A round-by-round account of an antibody Fv modelled against a DUF4939 domain-containing protein

The target was the DUF4939 domain-containing protein from Austropuccinia psidii MF-1, with this sequence: MGQLAQAVSSRDNSRAPECKNPSMKAPDSFDGTQAHKLRGFIQSCQLIFYNNPETFFSDRKKVLYSTSFLTGRSEKWIEPYLSNISNEDLSYPLNNWKLFETQSFTLFVNPNEVRKAG
The starting antibody Fv, with H: marking the heavy chain, L: the light chain, and residues numbered sequentially along each: VH: EVQLVESGGGLVQPGGSLRLSCAASGFTLNDDEIHWVRQAPGKGLEWVARIDLENGSTRYADSVKGRFTISADTSKNTAYLQMNSLRAEDTAVYYCSRQLFPNPGGLGVWGQGTLVTVSS VL: DIQMTQSPSSLSASVGDRVTITCRASQDFYGLVAWYQQKPGKAPKLLIYSNRRLQSGVPSRFSGSRSGTDFTLTISSLQPEDFATYYCQQGDEPPSTFGQGTKVEIK

This is the structural model for those sequences.
């Protein structure tokens, strides 16, 4: 199941784009303490994926890249998932960008909604 | 246990050709990246080429582009580096390596290397 | 292309010393850095991937960090088995590139 992103008539994904656009800056680290920074963090990651599709051809690559910039509270959230990194189920958050994004907004934008029972 | 074993190195004259093999054991070559990295005597590491075994895409260093071809044969569990139009500056130990994690740059499994000497 | 400039080219230190090796990228880039140890006559061994993540089986005295375009490998308390040459690598922006290496000698 190799080539998903390019539909018909698109360029062959085996061709490398030139890597000499002005290089993109890495995302700033997100520590989970400033809710207003989360959207900017996600958008920075997504812009990198869009401009480097030969590297970021799967949700797993996208999520694992993004976790490298999580620190503090956000790192504590993702650590249990990273401890089971071999899980390849598409419904597992490390393998599903939408789940990763949705959970991060739930946890760090509305912190009072995160735990009441637990 | 996971192993990579390179073979096919040797002495060759400039302009000649060699094919290096990278035989995998303890795992199946089917969904990771295989890289070739070389090291000239007394020098540092130089990346040469990679193949992504999931989608077949390849990349080459500019110094070898057009002369070297990386490939794999999954039925033999082996990757290859075809080296043509060899030059003296291609003299090096050639390592094959496997990306063990999905993060780029993390080459976690290495062979012991095979020496290629190009001299007149 | 992203060039990785590694410093120092060599250093001597005593057992127990804190050792710091730096790689600087030639420009901002989105990618991640790995660190390798190589002993004479041996293949490289992965120490650190994704800037700061410790490879399984590597002692916790090794650590990595990133600040802007500067990437750092630190050995918190140098041991006799740590004399080796160390390399950084970026692999995210083709072509992949290595630093030129840092030789660490034990006094």
């Amino acid at each position: 199941m190799g080539q998903l992103a390019q539909a018909v008539s698109s360029r062959d994904n085996s061709r490398a784009p030139e890597c000499k656009n002005p290089s993109m800056k890495a995302p700033d680290s997100f520590d989970g303490t400033q809710a207003h920074k989360l959207r900017g963090f996600i958008q920075s990651c997504q812009l990198i994926f869009y401009n480097n599709p030969e590297t970021f051809f799967s949700d797993r690559k996208k999520v694992l890249y993004s976790t490298s910039f999580l620190t503090g509270r956000s790192e504590k959230w993702i650590e249990p998932y990273l401890s089971n990194i071999s899980n390849e189920d598409l419904s597992y958050p490390l393998n599903n960008w939408k789940l990763f994004e949705t959970q991060s907004f739930t946890l760090f934008v509305n912190p009072n909604e995160v735990r009441k029972a637990g | 246990e996971v192993q990579l074993v390179e073979s096919g190195g040797g002495l060759v004259q400039p302009g000649g050709s060699l094919r290096l093999s990278c035989a995998a054991s303890g795992f199946t070559l089917n969904d990771d990246e295989i890289h070739w990295v070389r090291q000239a005597p007394g020098k540092g590491l130089e990346w040469v080429a990679r193949i992504d075994l999931e989608n077949g895409s390849t990349r080459y260093a500019d110094s070898v582009k057009g002369r070297f071809t990386i490939s794999a044969d999954t039925s033999k569990n082996t990757a290859y580096l075809q080296m043509n139009s060899l030059r003296a500056e291609d003299t090096a130990v050639y390592y094959c390596s496997r990306q063990l994690f999905p993060n780029p740059g993390g080459l976690g499994v290495w062979g012991q290397g095979t020496l290629v000497t190009v001299s007149s | 292309d992203i060039q990785m400039t590694q410093s120092p080219s060599s250093l001597s230190a005593s057992v127990g010393d804190r050792v710091t090796i730096t790689c600087r990228a030639s420009q901002d880039f989105y990618g991640l850095v790995a660190w390798y140890q190589q002993k004479p006559g041996k293949a490289p061994k992965l120490l650190i991937y994704s800037n700061r993540r410790l490879q399984s089986g590597v002692p916790s005295r090794f650590s990595g960090s990133r600040s802007g375009t500067d990437f750092t490998l630190t050995i918190s308390s140098l041991q006799p088995e740590d004399f080796a040459t160390y390399y950084c690598q970026q692999g995210d922006e083709p072509p992949s590139t290595f630093g030129q290496g840092t030789k660490v000698e034990i006094k």
Every structure and every binding outcome described here was computed; none was measured in a laboratory.

The first round combined L:tyrosine 30 to phenylalanine, L:serine 50 to aspartate and L:arginine 53 to phenylalanine. L:Tyr30, in the first light-chain loop, packed against the target's Met24, Ile48, Asn52, Phe56 and Tyr65, and its backbone hydrogen-bonded to Met24 and Tyr65. In the second loop, L:Ser50 only grazed target Ser68, while the side chain of L:Arg53 hydrogen-bonded to the backbone of Thr67.

The modelled interface deteriorated sharply, and the starting design remained the running best. The model did not settle on a trustworthy placement, so no new contacts could be read. Losing the polar, charged arginine may have contributed, but the round could not separate the substitutions.

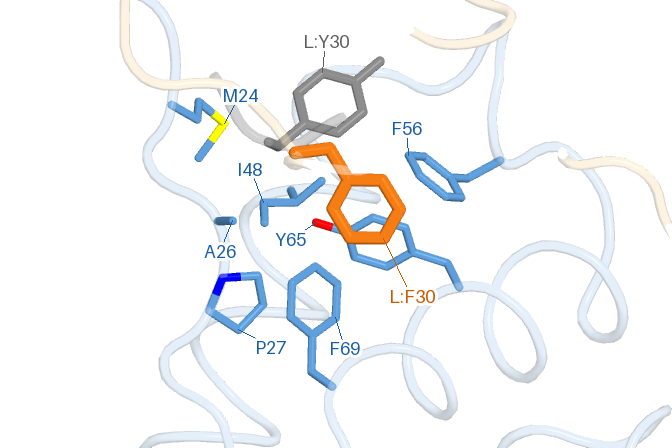
L:tyrosine 30 to phenylalanine, old side chain gray and new one orange, laid onto the earlier design's pose, with target Met24, Ala26, Pro27, Ile48, Phe56, Tyr65 and Phe69 in blue. Each close-up shows one of several predicted models, with close polar atoms joined by dashes; the text follows the consensus of the predictions, so the two can differ.

The next round paired H:phenylalanine 101 to leucine with H:proline 102 to valine, both in the third heavy-chain loop. H:Phe101 had no steady contact with the target, and H:Pro102 made only slight contact with Leu64.

This pair scored above the starting design and became the running best. H:Leu101 now packed against target Arg60 and Lys61, and H:Val102 against Ile85. The likely gain was burial of greasy surface, most obviously between valine and isoleucine, though the pair shared the credit.

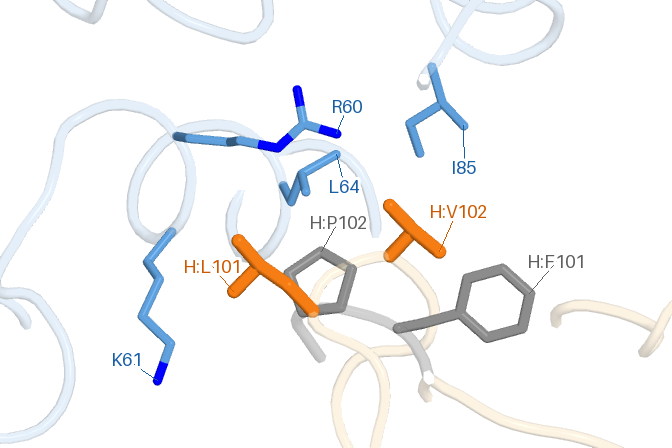
H:phenylalanine 101 to leucine and H:proline 102 to valine, with target Arg60, Lys61, Leu64 and Ile85.

L:glutamate 93 to leucine was then modelled alone. This residue sat in the third light-chain loop and, in the running best, held no steady contact with the target.

Predicted affinity decreased, and the substitution was not kept. L:Leu93 only brushed target Pro22. Elsewhere, L:Tyr30 gained a hydrogen bond to Asn52 while L:Gln27 lost one to Ser23. The leucine apparently found too little greasy surface to repay the change.

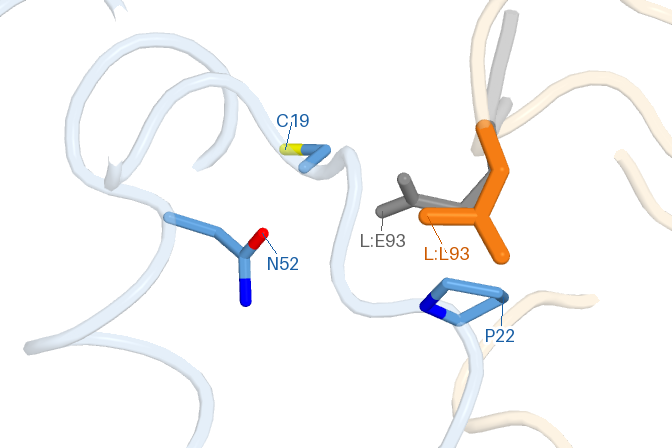
L:glutamate 93 to leucine, with target Cys19, Pro22 and Asn52.

Another single substitution followed: L:arginine 52 to histidine, in the second light-chain loop. The arginine formed a salt bridge with target Glu75, and its side chain hydrogen-bonded to the backbone of Leu70.

The score was essentially level with the running best, which stayed as it was. The histidine side chain hydrogen-bonded to the backbone of target Ser68 instead, and the backbone of L:Phe29 gained hydrogen bonds to the backbones of Met24 and Ala26. These new polar contacts may have offset the lost salt bridge.

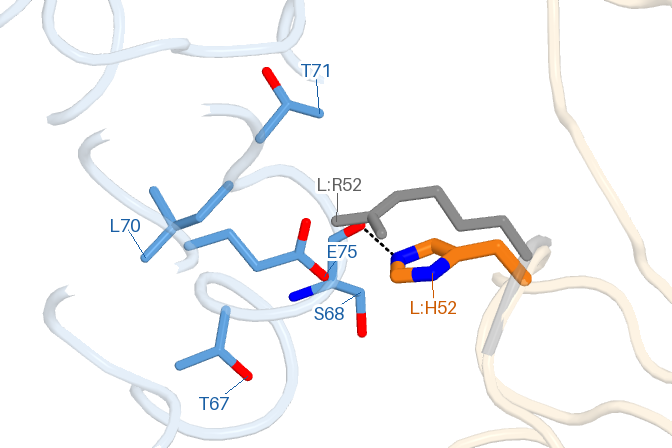
L:arginine 52 to histidine, with target Thr67, Ser68, Leu70, Thr71 and Glu75.

One round joined L:arginine 52 to histidine, L:aspartate 92 to leucine and L:glutamate 93 to leucine. L:Arg52 still held target Glu75 and the backbone of Leu70. L:Asp92 touched Thr55 only lightly, and L:Glu93 had no steady partner.

The combination scored below the running best and was dropped. L:His52 hydrogen-bonded to target Glu75, L:Leu92 packed on Tyr65 and L:Leu93 on Thr55. L:Ser50 also packed on Ser68, and L:Tyr30 hydrogen-bonded to Asn52. However, L:Tyr30 lost its packing on Phe56 and Tyr65, and L:Gln27 its hydrogen bond to Ser23. The new greasy contacts possibly came at the expense of aromatic ones; which substitution was responsible remained open.

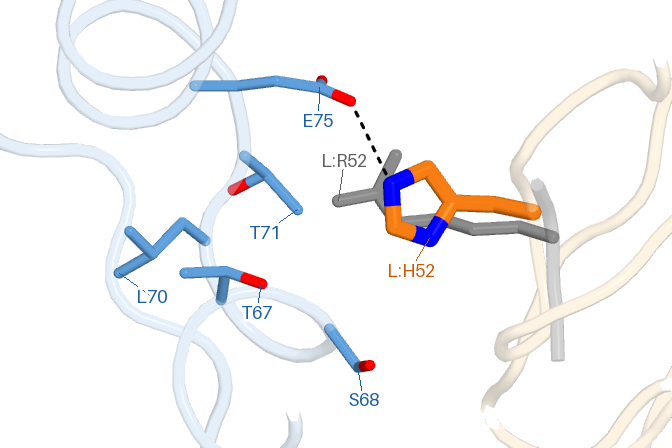
L:arginine 52 to histidine, with target Thr67, Ser68, Leu70, Thr71 and Glu75.

In the first light-chain loop, L:phenylalanine 29 to tyrosine was joined with L:tyrosine 30 to arginine. L:Phe29 lightly touched target Ser23, Met24, Lys25 and Ala26. L:Tyr30 packed on Met24, Ile48, Asn52, Phe56 and Tyr65, with its backbone bonded to Met24 and Tyr65.

The score fell far below the running best, and neither change was kept. No reliable placement emerged to show new contacts. A charged arginine among such largely greasy neighbors was a plausible problem, although L:Tyr29 could not be ruled out.

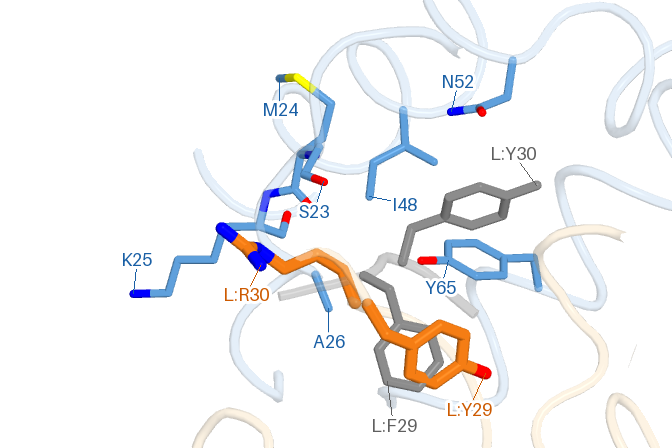
L:tyrosine 30 to arginine and L:phenylalanine 29 to tyrosine, with target Ser23, Met24, Lys25, Ala26, Ile48, Asn52 and Tyr65.

L:aspartate 92 to leucine was next modelled by itself. In the running best, the aspartate made only passing contact with target Thr55.

The modelled interface improved, and this version became the running best. L:Leu92 packed on target Thr55, Phe56 and Tyr65. The backbone of L:Phe29 also bonded to that of Ala26, and the side chain of L:Arg66 to the backbone of Pro27. A greasy side chain probably suited the two aromatic rings better than a charged one.

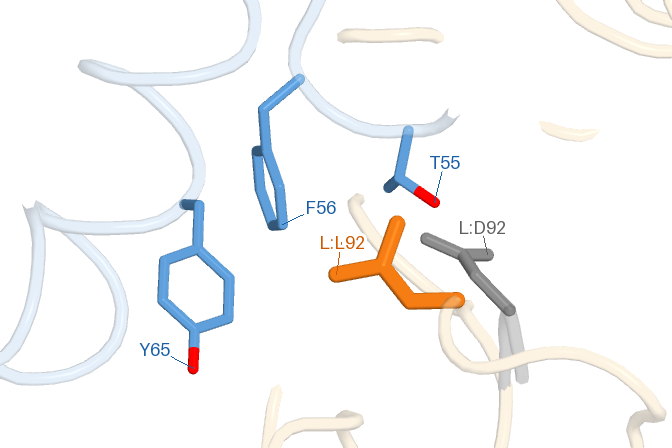
L:aspartate 92 to leucine, with target Thr55, Phe56 and Tyr65.

The following round brought together L:leucine 32 to arginine, L:arginine 53 to leucine and L:leucine 92 to tyrosine. L:Leu32 packed on target Tyr65, Ser68 and Phe69. L:Arg53 formed a salt bridge with Glu75 and hydrogen-bonded through its side chain to the backbone of Thr67. L:Leu92 covered Thr55, Phe56 and Tyr65.

Predicted affinity decreased by a large margin, leaving the running best in place. Again the model gave no dependable placement, hence no contacts to compare. Putting a charge where L:Leu32 had met two aromatic residues may have hurt, but the cause could not be isolated.

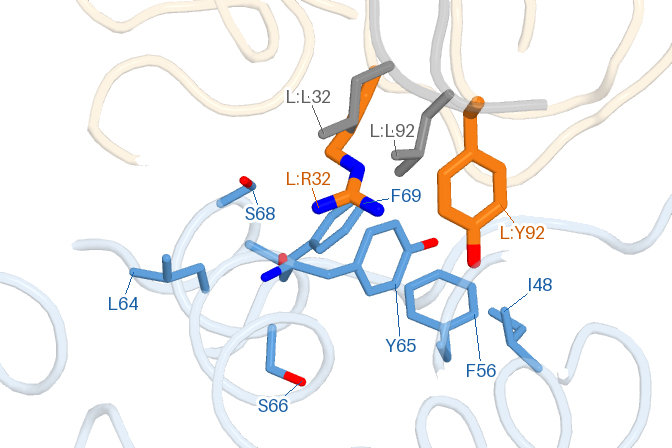
L:leucine 32 to arginine and L:leucine 92 to tyrosine, laid onto the earlier design's pose, with target Ile48, Phe56, Leu64, Tyr65, Ser66, Ser68 and Phe69.

L:tyrosine 30 to serine, L:arginine 52 to histidine and L:glutamate 93 to leucine were then combined. L:Tyr30 packed on target Ile48, Asn52, Phe56 and Tyr65 and hydrogen-bonded to Thr55, while its backbone bonded to Met24 and Tyr65. L:Arg52 bridged to Glu75 and bonded to the backbone of Leu70. L:Glu93 hydrogen-bonded to Ser23.

The trio scored above the running best and replaced it. L:Ser30 kept both backbone bonds, packed on target Ile48 and added a side-chain hydrogen bond to the backbone of Met24. L:His52 packed on Ser68, and L:Leu93 on Asn52, Thr55 and Phe56. L:Arg53 exchanged its salt bridge with Glu75 for a hydrogen bond to Thr67, and L:Leu92 lost its packing on Phe56. The smaller serine may have left room for L:Leu93 to reach Phe56, though the gain belonged to the set.

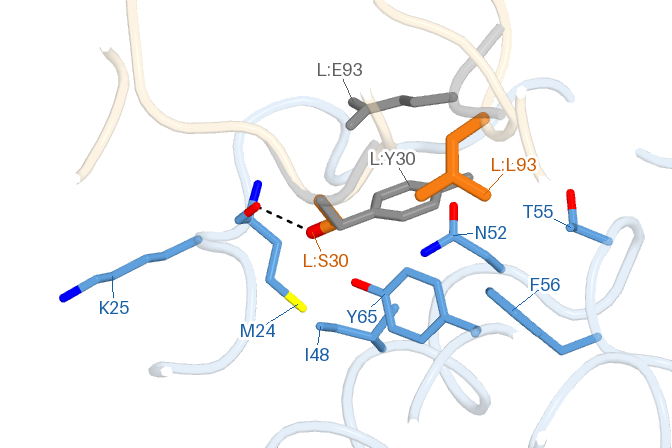
L:tyrosine 30 to serine and L:glutamate 93 to leucine, with target Met24, Lys25, Ile48, Asn52, Thr55, Phe56 and Tyr65.

The next set was H:aspartate 52 to tyrosine, L:serine 50 to tyrosine and L:leucine 93 to isoleucine. H:Asp52, in the second heavy-chain loop, packed on target Phe57 and formed a salt bridge with Lys61. L:Ser50 hydrogen-bonded to Ser68, and L:Leu93 packed on Asn52, Thr55 and Phe56.

The modelled interface deteriorated sharply, and the set was rejected. The binder shifted on the target. H:Tyr52 packed on Glu54, Thr55, Phe57 and Lys61 and hydrogen-bonded to Thr55. L:Tyr50 packed on Leu64, Thr67, Ser68 and Leu82, with hydrogen bonds to Thr67 and the backbones of Leu64 and Ser68. L:Ile93 kept Asn52 and Phe56. H:Asn55 lost its contacts with Glu54 and Phe57, and H:Leu101 left Lys61, while H:Pro104 reached Ile85 and L:Arg53 bridged to Glu79. The bulk of the tyrosines may have forced the shift, undoing established contacts.

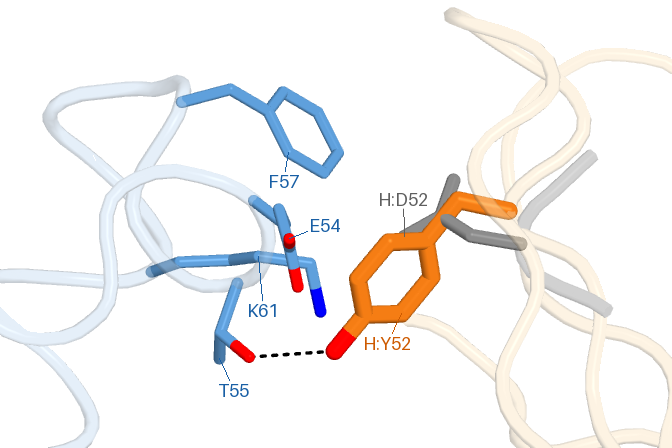
H:aspartate 52 to tyrosine, with target Glu54, Thr55, Phe57 and Lys61.

H:arginine 59 to asparagine, H:proline 104 to alanine and L:serine 50 to glycine came together in the next round. H:Arg59 packed on target Glu54 and formed a salt bridge with it. H:Pro104 packed on Leu64, and L:Ser50 hydrogen-bonded to Ser68.

The score dropped far below the running best, which was retained. H:Asn59 and H:Ala104 had no steady contact, and L:Gly50 barely met Ser68. H:Arg50 and H:Ser57 also lost their polar contacts with Glu54, and L:Arg53 traded its Thr67 hydrogen bond for a salt bridge with Glu75. Removing a positive charge opposite Glu54 was a likely contributor, but not an isolated one.

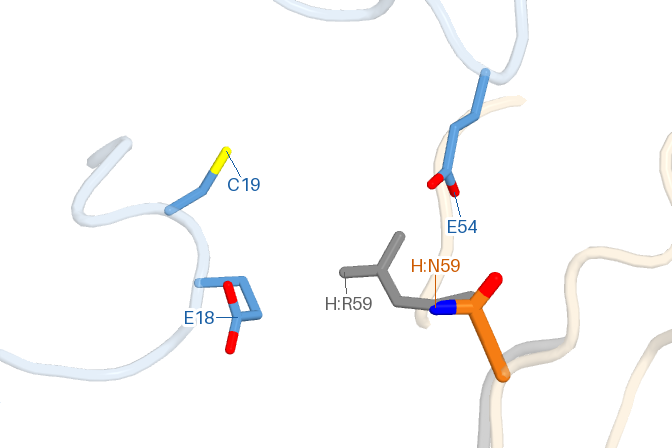
H:arginine 59 to asparagine, with target Glu18, Cys19 and Glu54.

H:leucine 101 to glycine was modelled alone. The leucine packed on target Arg60 and Lys61.

Predicted affinity decreased, and the leucine stayed. H:Gly101 made only faint contact with target Leu64, and L:Gln27 lost its hydrogen bond to Ser23. With no side chain, glycine probably could not replace the leucine's packing.

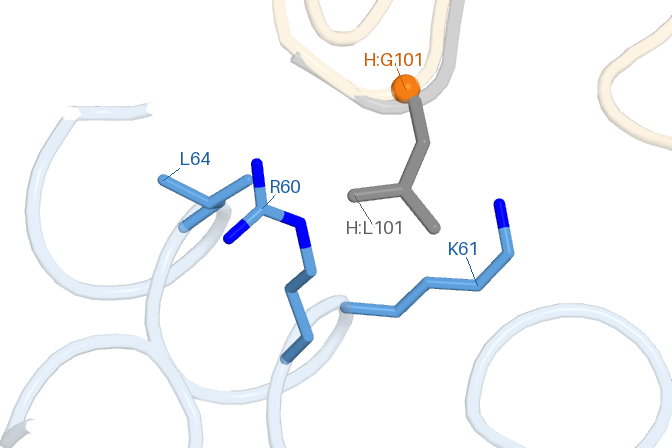
H:leucine 101 to glycine, with target Arg60, Lys61 and Leu64.

H:asparagine 55 to histidine was another lone substitution. The asparagine side chain hydrogen-bonded to the backbone of target Glu54 and packed on Phe57.

The result was practically unchanged, so the running best stood. H:His55 packed on both target residues, but the asparagine's hydrogen bond disappeared, as did those from H:Ser57 to Glu54 and L:Gln27 to Ser23. Wider packing may have balanced the polar losses.

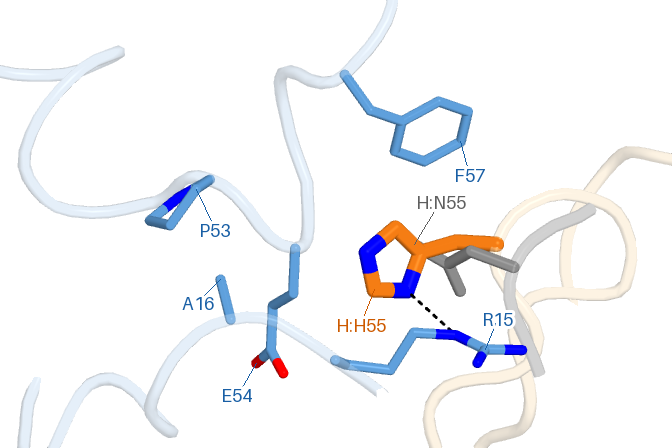
H:asparagine 55 to histidine, with target Arg15, Ala16, Pro53, Glu54 and Phe57.

The next combination was H:arginine 59 to asparagine, L:phenylalanine 29 to tryptophan and L:serine 50 to glutamine. H:Arg59 held target Glu54 by charge and packing, the backbone of L:Phe29 bonded to that of Ala26, and L:Ser50 hydrogen-bonded to Ser68.

It scored far below the running best and was discarded. The pose moved: H:Asn59 lost steady contact, L:Trp29 packed on target Lys20, and L:Gln50 both bonded to and packed on Ser68. H:Arg50 and H:Ser57 let go of Glu54, and H:Leu101 of Lys61, while L:Arg53 gained Glu75 and the backbone of Leu70. Weaker charge pairing at Glu54 was again a reasonable suspect, with the other changes still entangled.

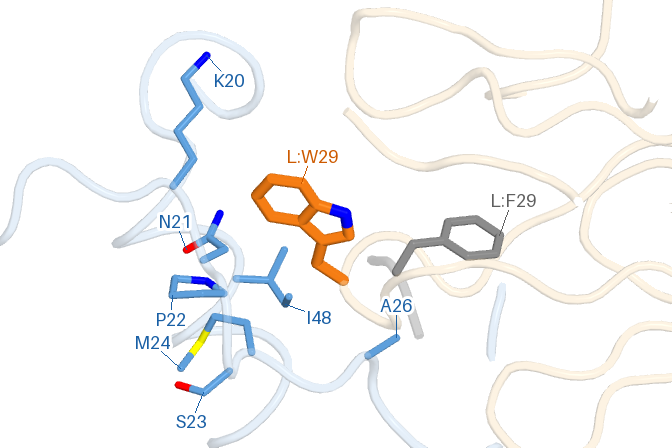
L:phenylalanine 29 to tryptophan, with target Lys20, Asn21, Pro22, Ser23, Met24, Ala26 and Ile48.

L:leucine 92 to serine was paired with L:leucine 93 to tryptophan. L:Leu92 packed on target Thr55 and Tyr65, and L:Leu93 on Asn52, Thr55 and Phe56.

The modelled interface deteriorated sharply, and both leucines were retained. L:Ser92 only skimmed target Asn52 and Thr55. L:Trp93 packed on Cys19, Pro22, Asn52 and Phe56 and hydrogen-bonded to the backbone of Pro22. L:Ser30 packed on Met24 but lost its side-chain bond there; L:Arg53 swapped Thr67 for Glu75, and H:Asp52 left Phe57. Small, polar serine probably gave up useful greasy packing, though tryptophan's share was unknown.

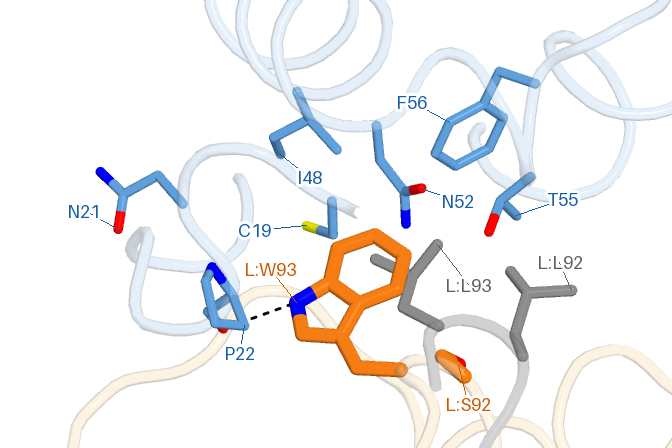
L:leucine 93 to tryptophan and L:leucine 92 to serine, with target Cys19, Asn21, Pro22, Ile48, Asn52, Thr55 and Phe56.

The overall best was therefore the version carrying H:Leu101, H:Val102, L:Ser30, L:His52, L:Leu92 and L:Leu93, which scored far above the starting design: VH: EVQLVESGGGLVQPGGSLRLSCAASGFTLNDDEIHWVRQAPGKGLEWVARIDLENGSTRYADSVKGRFTISADTSKNTAYLQMNSLRAEDTAVYYCSRQLLVNPGGLGVWGQGTLVTVSS VL: DIQMTQSPSSLSASVGDRVTITCRASQDFSGLVAWYQQKPGKAPKLLIYSNHRLQSGVPSRFSGSRSGTDFTLTISSLQPEDFATYYCQQGLLPPSTFGQGTKVEIK

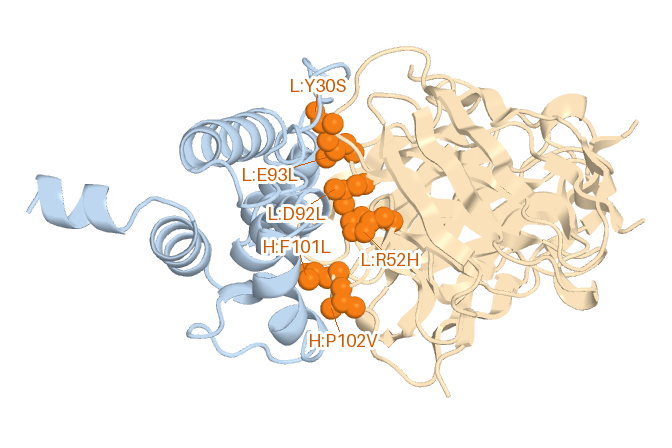
The whole final complex, target pale blue and binder pale orange, with the side chains that differ from the start shown as orange spheres.

Taken together, the predictions favored a binder that met this target with greasy side chains in the middle and matched charges at the edge. Position L:92 called for leucine against Thr55 and Tyr65, the clearest lesson because that substitution improved the score alone. L:Leu93 depended on its surroundings: it scored lower alone, yet belonged to the winning set with L:Ser30 and L:His52. At L:30, small serine was favored within that set, with much of the contact coming from the backbone; arginine there appeared only in a failed pair. H:Leu101 was worth keeping, since glycine alone scored lower, and H:Val102 suited Ile85, though it was never tested apart from leucine.

Around target Glu54, the predictions favored positive H:Arg50 and H:Arg59, and opposite Lys61, negative H:Asp52. Both sets that removed H:Arg59 fell sharply, but neither isolated it. L:Leu32 and L:Arg53 were also best left alone, on similarly mixed evidence. L:Ser50 looked best small and polar: aspartate, tyrosine, glycine and glutamine all appeared in sets that scored far lower, none tested singly. L:52 accepted arginine or histidine, and H:55 asparagine or histidine, with little predicted difference. The main things to avoid were charge within the greasy light-chain patch, loss of positive charge near Glu54, and added bulk that might shift the whole binder.